The target is the ATP-cone domain-containing protein from Candidatus Woesebacteria, or possibly one domain of it. Its site is mostly helical, with arginines beside a hydrophobic patch and a short loop.

Target sequence: MSGVLQIQKKDGSSQDYDRRKLLTSLIRAQATPEQAMRVATDIETWLVSQNIQVVKSDDIKARIMEDLNKINPDAAHAYEVYKKAVAEAQK

Starting nanobody sequence: QVQLVESGGGLVQPGGSLRLSCVDSRSISSLVILNWYRQAPGKERELVAALDDEGITSYADSVKGRFTISRDNAKNTVYLQMRDLKPEDTAVYYCNLFDLDREEQSPWGQGTQVTVSS

Folding the sequences together gives this model.
Amino acid sequence: MSGVLQIQKKDGSSQDYDRRKLLTSLIRAQATPEQAMRVATDIETWLVSQNIQVVKSDDIKARIMEDLNKINPDAAHAYEVYKKAVAEAQK
Amino acid sequence: QVQLVESGGGLVQPGGSLRLSCVDSRSISSLVILNWYRQAPGKERELVAALDDEGITSYADSVKGRFTISRDNAKNTVYLQMRDLKPEDTAVYYCNLFDLDREEQSPWGQGTQVTVSS
């Protein structure tokens, strides 16, 4: 159970889960720092509960959306739009 | 302890412009997200603009296209350029930084009042 949790993207590539990147992404979506820290902590708790070393990008994104929408629906929408724009730019 | 000082507010007519400044009394590290918030009377403080450690900016929908956040590292200063101001922009404006490593926000300053009225 050691090592850094991996996020597997649709194209087969992987990247490390990085709390700092998650916090930055949430604040870009206009979550407050307090909201961003809460979502990041909830996501990490959820990841531990899954007892996995690799999570699919769509699964973690869906859970981030779920948790953010409970506390800041506007930020959840902006987060979704931001993630779609990043995916399109990388094509 | 970080202390941020806001300035540049004032009374302006609708459609006018103001540039707010925020100066760090110590120094601004490179691993921070810089934010502008505003608080109108009787409302909660809301995030208006952010500039992250990679230089990416983001804005609340209510101000997109009208407000621009920027920084001048040589002057330890963060700016909020506000254009096409509307009465609903009336609020006390605060700058704040979020330290990504410590996961801490700076203390709130006194803010600077922006009043938009005809």

Numbering runs sequentially along each chain, without an antibody scheme. The target's site includes basic R19, R20 and R28, nonpolar L23, I27, P33 and M37, and polar T24 and Q30. All structures and binding outcomes here are computed, and none comes from an experiment. Each candidate makes changes to the parent sequence, the best nanobody so far, and replaces it only by coming out ahead.

## An amide in CDR1

The binder's L31 only grazes target R20. What does L31->Q do?

Computed binding holds level. Q31 hydrogen-bonds to R20, but that bond may merely replace bonds to water.

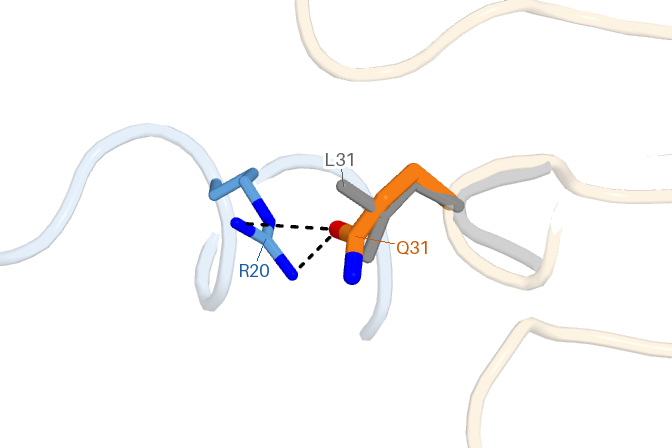
L31->Q beside target R20, with the old side chain gray, the new one orange and target residues blue. In every panel, a dashed line is a polar contact in that particular model; the discussion ignores those that don't recur across predictions.

## Threonine at position 50

Does A50->T matter, given that the alanine lies just within reach of target I27 and Q30?

The prediction hardly moves. The larger threonine remains as loosely engaged with both as alanine.

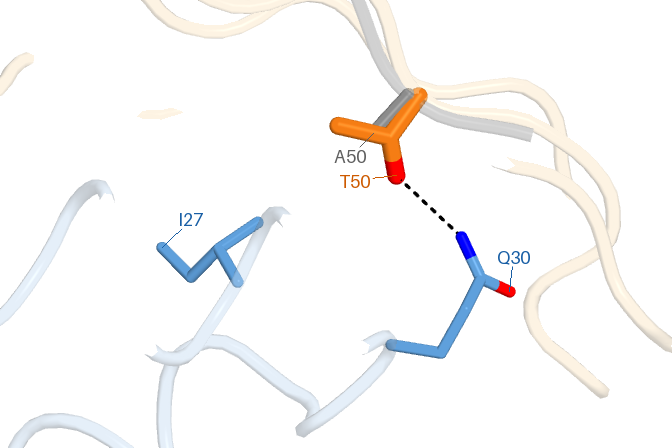
A50->T with target I27 and Q30.

## A leucine isomer

What if L31->I reshapes the side chain that brushes target R20?

The candidate ties with the parent sequence in the prediction. I31 still only brushes R20, and new packing of binder S58 against target Q30 brings no evident benefit.

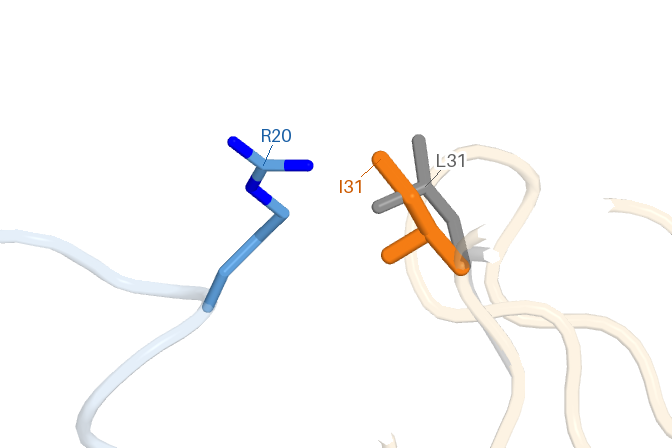
L31->I with target R20.

## A charge at position 59

Binder Y59 makes marginal contact with target Q30. How does Y59->R fare?

It is predicted to bind about as well. Arginine is equally peripheral to Q30, which may be why its charge is tolerated.

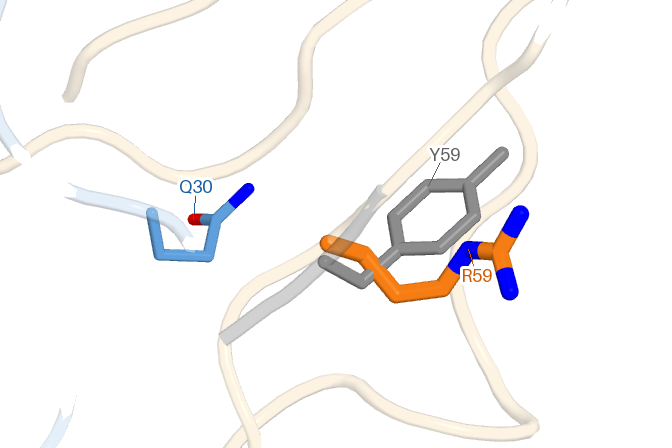
Y59->R with target Q30.

## Valine and a reversed charge

Binder S58 rests against target R28 and hydrogen-bonds to its backbone and to Q30, while binder D101 forms a salt bridge with target R20. What follows from S58->V/D101->R?

The modelled interface deteriorates. V58 packs against R28 and Q30 without those hydrogen bonds, R101 finds no stable partner, and binder A60 loses its backbone bond to Q30. Either the missing hydroxyl or the reversed charge could be responsible.

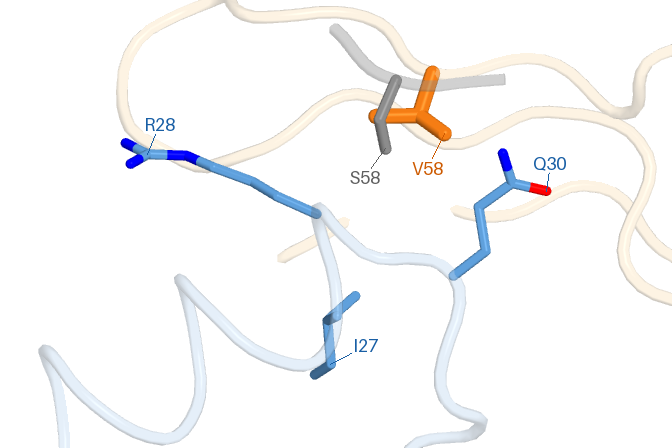
S58->V with target I27, R28 and Q30.

## Valine and glycine

Binder E103 lies against target R19 and L23, pairing its charge with R19. What happens when S58->V/E103->G replaces it along with the serine bonded to target R28 and Q30?

Computed binding goes down sharply, and no reliable binding arrangement emerges. Both changes remove polar groups, and glycine may loosen CDR3, but their effects cannot be separated.

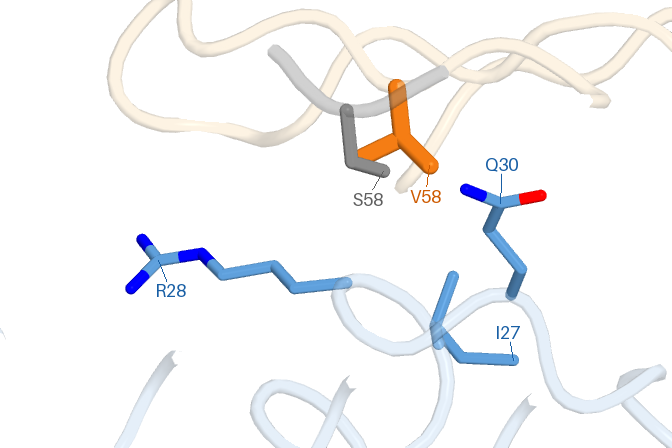
S58->V, from the pair with E103->G, beside target I27, R28 and Q30.

## From acid to amide

Binder E54 forms a salt bridge with target R28. What does neutralizing it with E54->Q do?

Predicted binding is essentially unchanged. Q54 scarcely reaches R28, so this bridge seems dispensable, perhaps because binder D52 also pairs with that arginine.

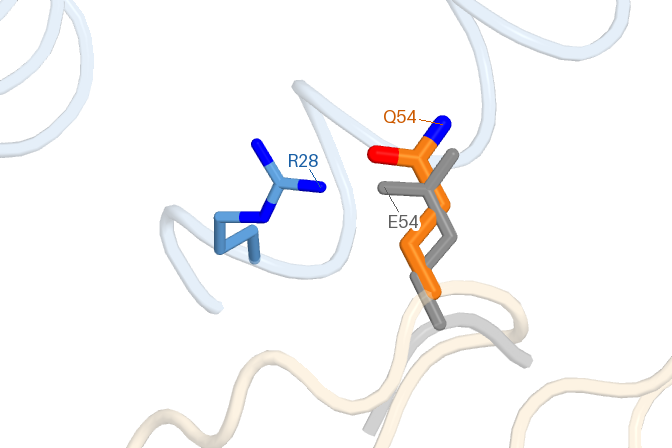
E54->Q with target R28.

## Lysine and asparagine

Binder I33 sits against target I27, and binder S58 bonds to target R28 and Q30. Where does I33->K/S58->N land?

It comes out far behind in the prediction, with no dependable placement on the target. Lysine may put charge against a nonpolar surface, and asparagine may not fit the serine's space.

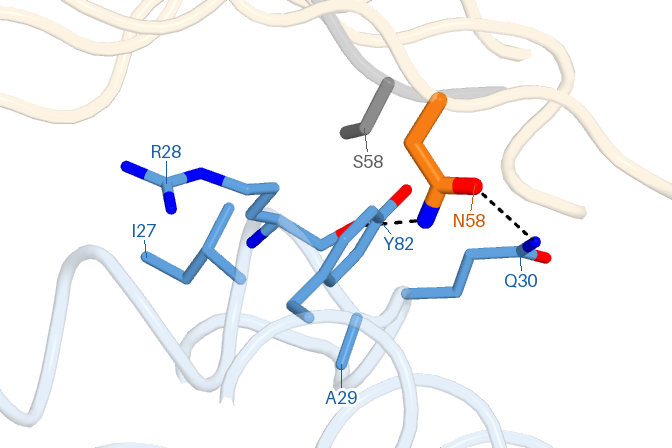
S58->N with target I27, R28, A29, Q30 and Y82.

## Threonine and tryptophan

With binder E54 paired to target R28 and binder Q105 resting on target P33, what comes of E54->T/Q105->W?

This candidate is predicted to bind much worse, and its position is uncertain. Since glutamine is tolerated at 54, suspicion falls on the bulky tryptophan, though threonine is not cleared.

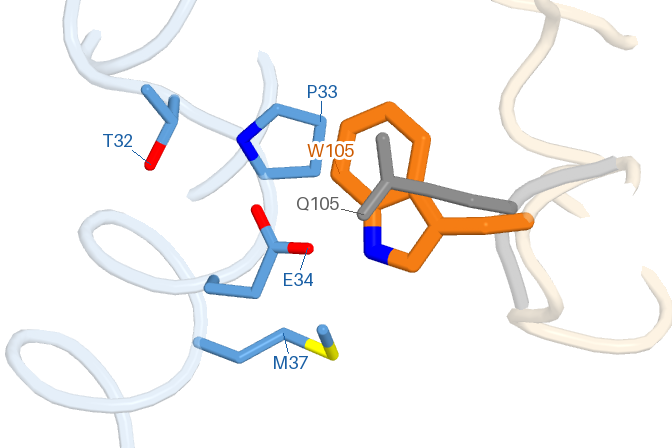
Q105->W, overlaid on the parent sequence's pose, with target T32, P33, E34 and M37.

## An acid in CDR1

Binder V32 has no lasting contact with the target. Does V32->D make a difference?

The change is predicted to boost binding and enters the parent sequence. D32 has no lasting contact either, so contacts do not explain the gain. Longer-range attraction to the site's arginines is one possibility.

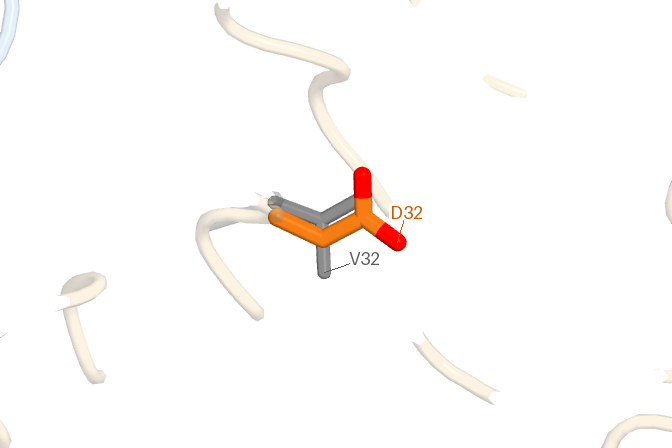
V32->D, with no target residue near enough to draw.

## Tyrosine and glycine

Binder I33 meets target I27, while binder E103 bridges to target R19 and now lies along R19, L23 and M37. How about I33->Y/E103->G?

The modelled interface deteriorates severely, leaving no trustworthy pose. The ring may crowd I27, or the acid may be missed. Both candidates with G103 fare badly, but neither isolates it.

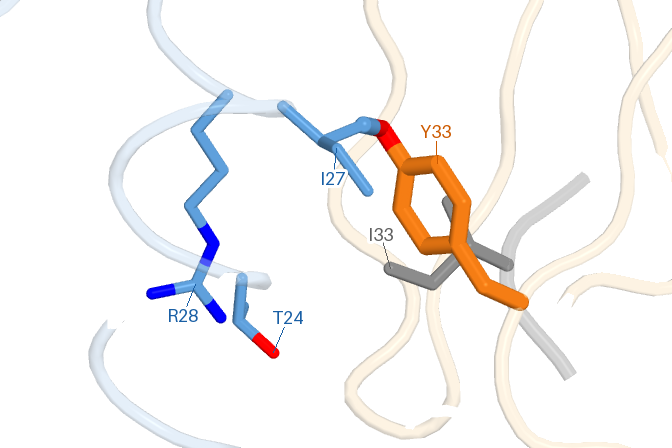
I33->Y with target T24, I27 and R28.

## Phenylalanine at position 59

What does Y59->F do by taking the hydroxyl from a residue that skims target Q30?

Computed binding goes up, and F59 is carried forward with D32. Its contact with Q30 stays marginal, so the contacts offer no explanation.

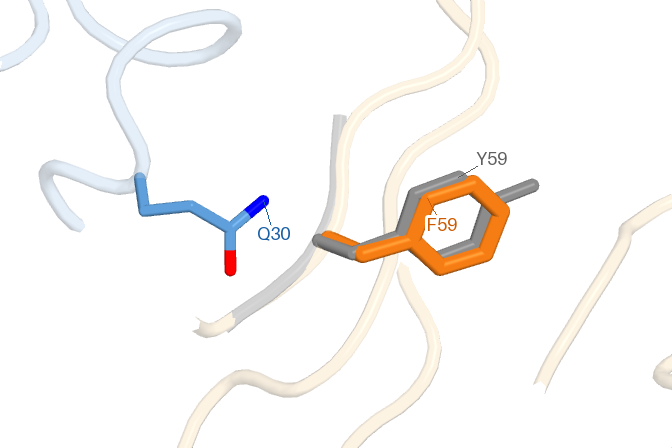
Y59->F with target Q30.

## Serine at position 52

Binder D52 presses against target T24 and forms a salt bridge with R28. What is the effect of D52->S?

It is predicted to diminish binding greatly. S52 hardly reaches T24 and has no bridge, while binder E54 loses its bridge to R28 and binder A60 its bond to target Q30. The aspartate probably holds this whole stretch in register.

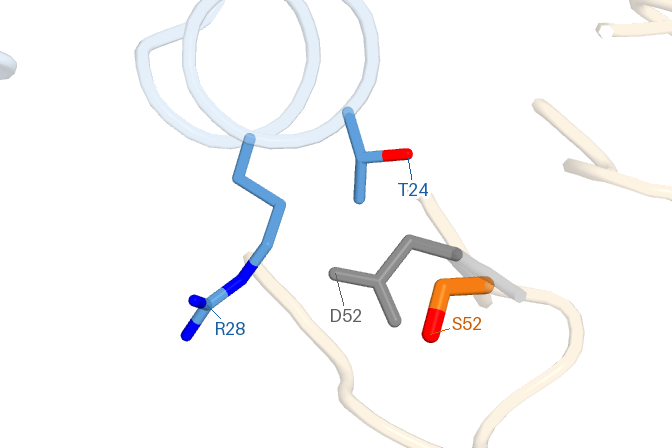
D52->S with target T24 and R28.

## Glutamate and leucine

Binder D52 engages target T24 and R28, and binder F98 covers target I27, P33 and M37. How does D52->E/F98->L compare?

It falls far behind in the prediction and cannot be placed with confidence. Charge and hydrophobic character are preserved, which suggests that shape matters at one or both positions.

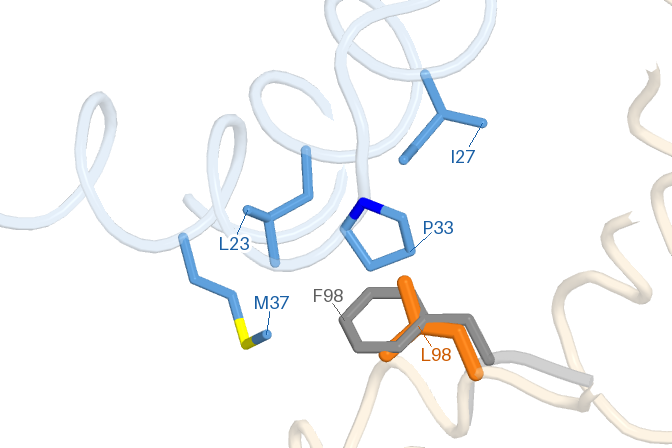
F98->L with target L23, I27, P33 and M37.

## A ring at position 53

In the parent sequence, D53 hydrogen-bonds to target T24. What does D53->Y bring?

Computed binding stays about the same, so D53 remains. Y53 packs against T24, apparently an even trade for the hydrogen bond.

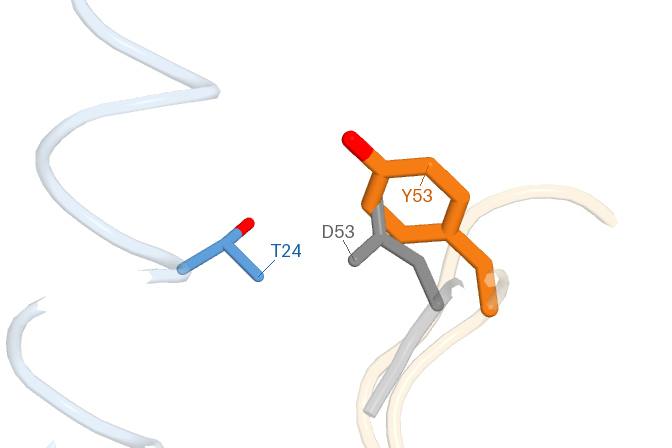
D53->Y with target T24.

## Leucine and lysine

Binder F59 skirts target Q30, and binder L100 now leans on target L23. Which way does F59->L/L100->K go?

It is predicted to bind worse. K100 hydrogen-bonds to target T24 instead, binder F98 picks up L23, and binder E103 stops packing against target R19. Losing leucine at 100 may outweigh the new bond, though L59 could contribute.

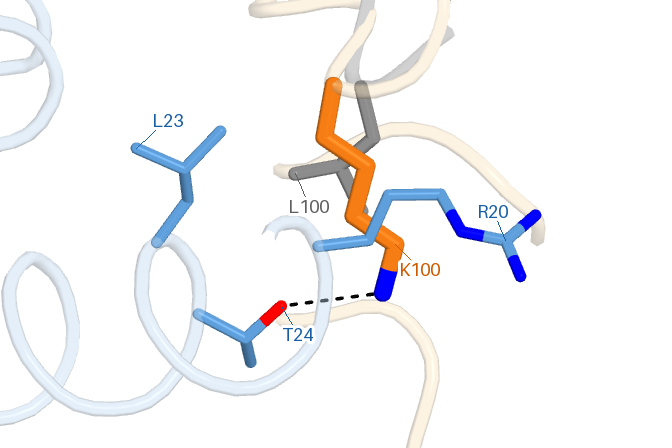
L100->K with target R20, L23 and T24.

## Leucine at position 58

What happens when S58->L alone replaces the serine bonded to target Q30 and the backbone of R28?

Computed binding drops steeply, and no convincing pose remains. Leucine is larger and lacks a hydroxyl, so this position likely needs a small hydrogen-bonding side chain, consistent with the valine and asparagine candidates.

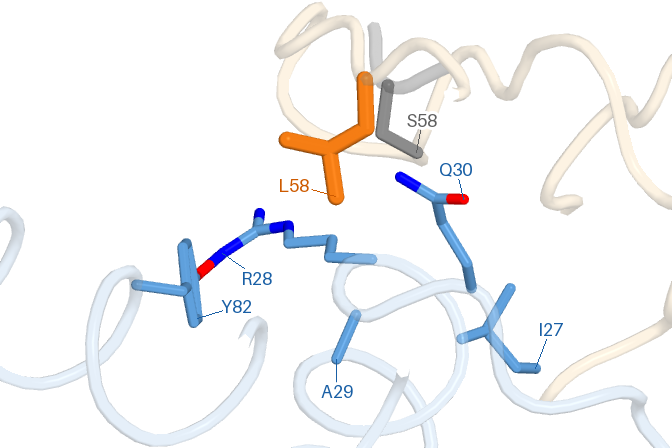
S58->L with target I27, R28, A29, Q30 and Y82.

## Valine and aspartate

Binder I33 now contacts target T24 and I27, while binder F59 grazes target Q30. What results from I33->V/F59->D?

The pair is predicted to diminish binding. V33 keeps I27 but loses T24, which binder L100 now touches, and D59 stays at the fringe of Q30. Reduced packing at 33 or an acid at 59 could account for it.

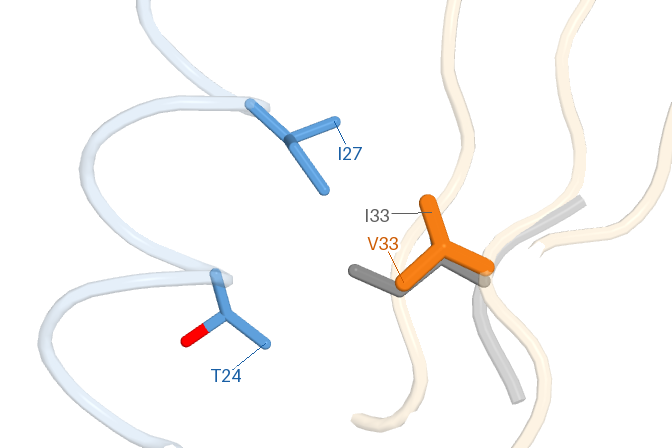
I33->V with target T24 and I27.

## Tyrosines in CDR2

Binder D53 hydrogen-bonds to target T24, and binder I56 rests on target R28. What does D53->Y/I56->Y do?

The modelled interface improves, and both changes are kept. Y53 packs against T24, while Y56 retains R28 and reaches target Y82. Because D53->Y alone is neutral in the same parent sequence, the gain probably comes from the broader surface of Y56, perhaps with help from Y53.

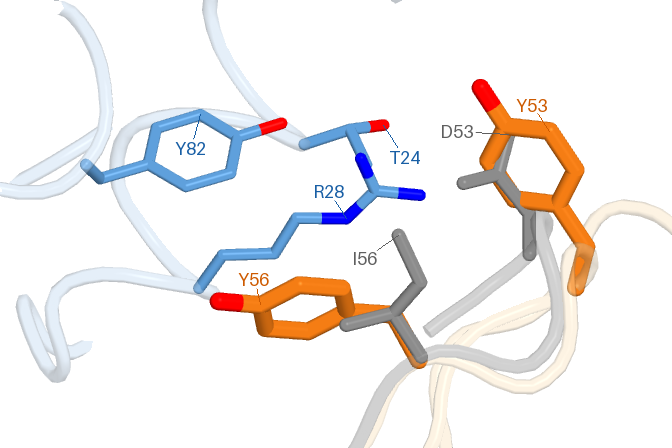
D53->Y/I56->Y with target T24, R28 and Y82.

## What this target wants

The best design overall carries V32->D/D53->Y/I56->Y/Y59->F. It is predicted to bind far better than the starting nanobody, with a confidently modelled interface.

Final sequence: QVQLVESGGGLVQPGGSLRLSCVDSRSISSLDILNWYRQAPGKERELVAALDYEGYTSFADSVKGRFTISRDNAKNTVYLQMRDLKPEDTAVYYCNLFDLDREEQSPWGQGTQVTVSS

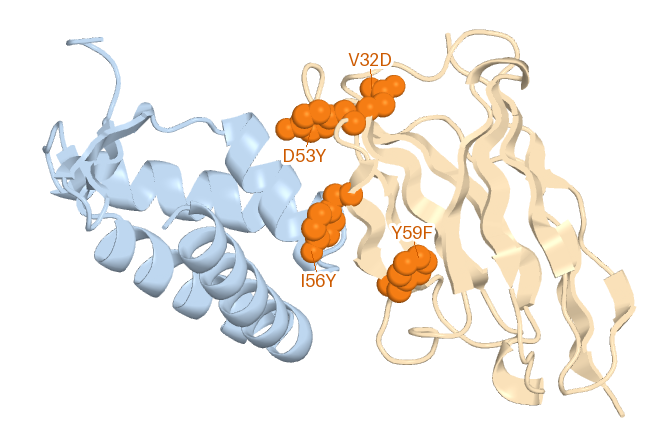
The whole final complex, with the target pale blue, the binder pale orange and side chains that differ from the start as orange spheres.

The predictions most clearly favor keeping binder D52, a short acid facing target R28, and binder S58, a small hydroxyl residue bonding to target R28 and Q30. They also favor tyrosine at binder position 56, spanning target R28 and Y82, and, for reasons the contacts leave open, aspartate at 32 and phenylalanine at 59.

Evidence from paired changes, and therefore less certain, supports the binder's nonpolar I33, F98 and L100 over the target's L23, I27, P33 and M37 patch. It likewise supports the binder's acidic D101 and E103 opposite target R20 and R19.

The predictions argue against enlarging binder position 58 or removing the acid at 52 and, more tentatively, against lysine on the hydrophobic patch or tryptophan at 105. An added hydrogen bond at the rim, as at 31, need not raise predicted binding, and a salt bridge like that at 54 can be expendable.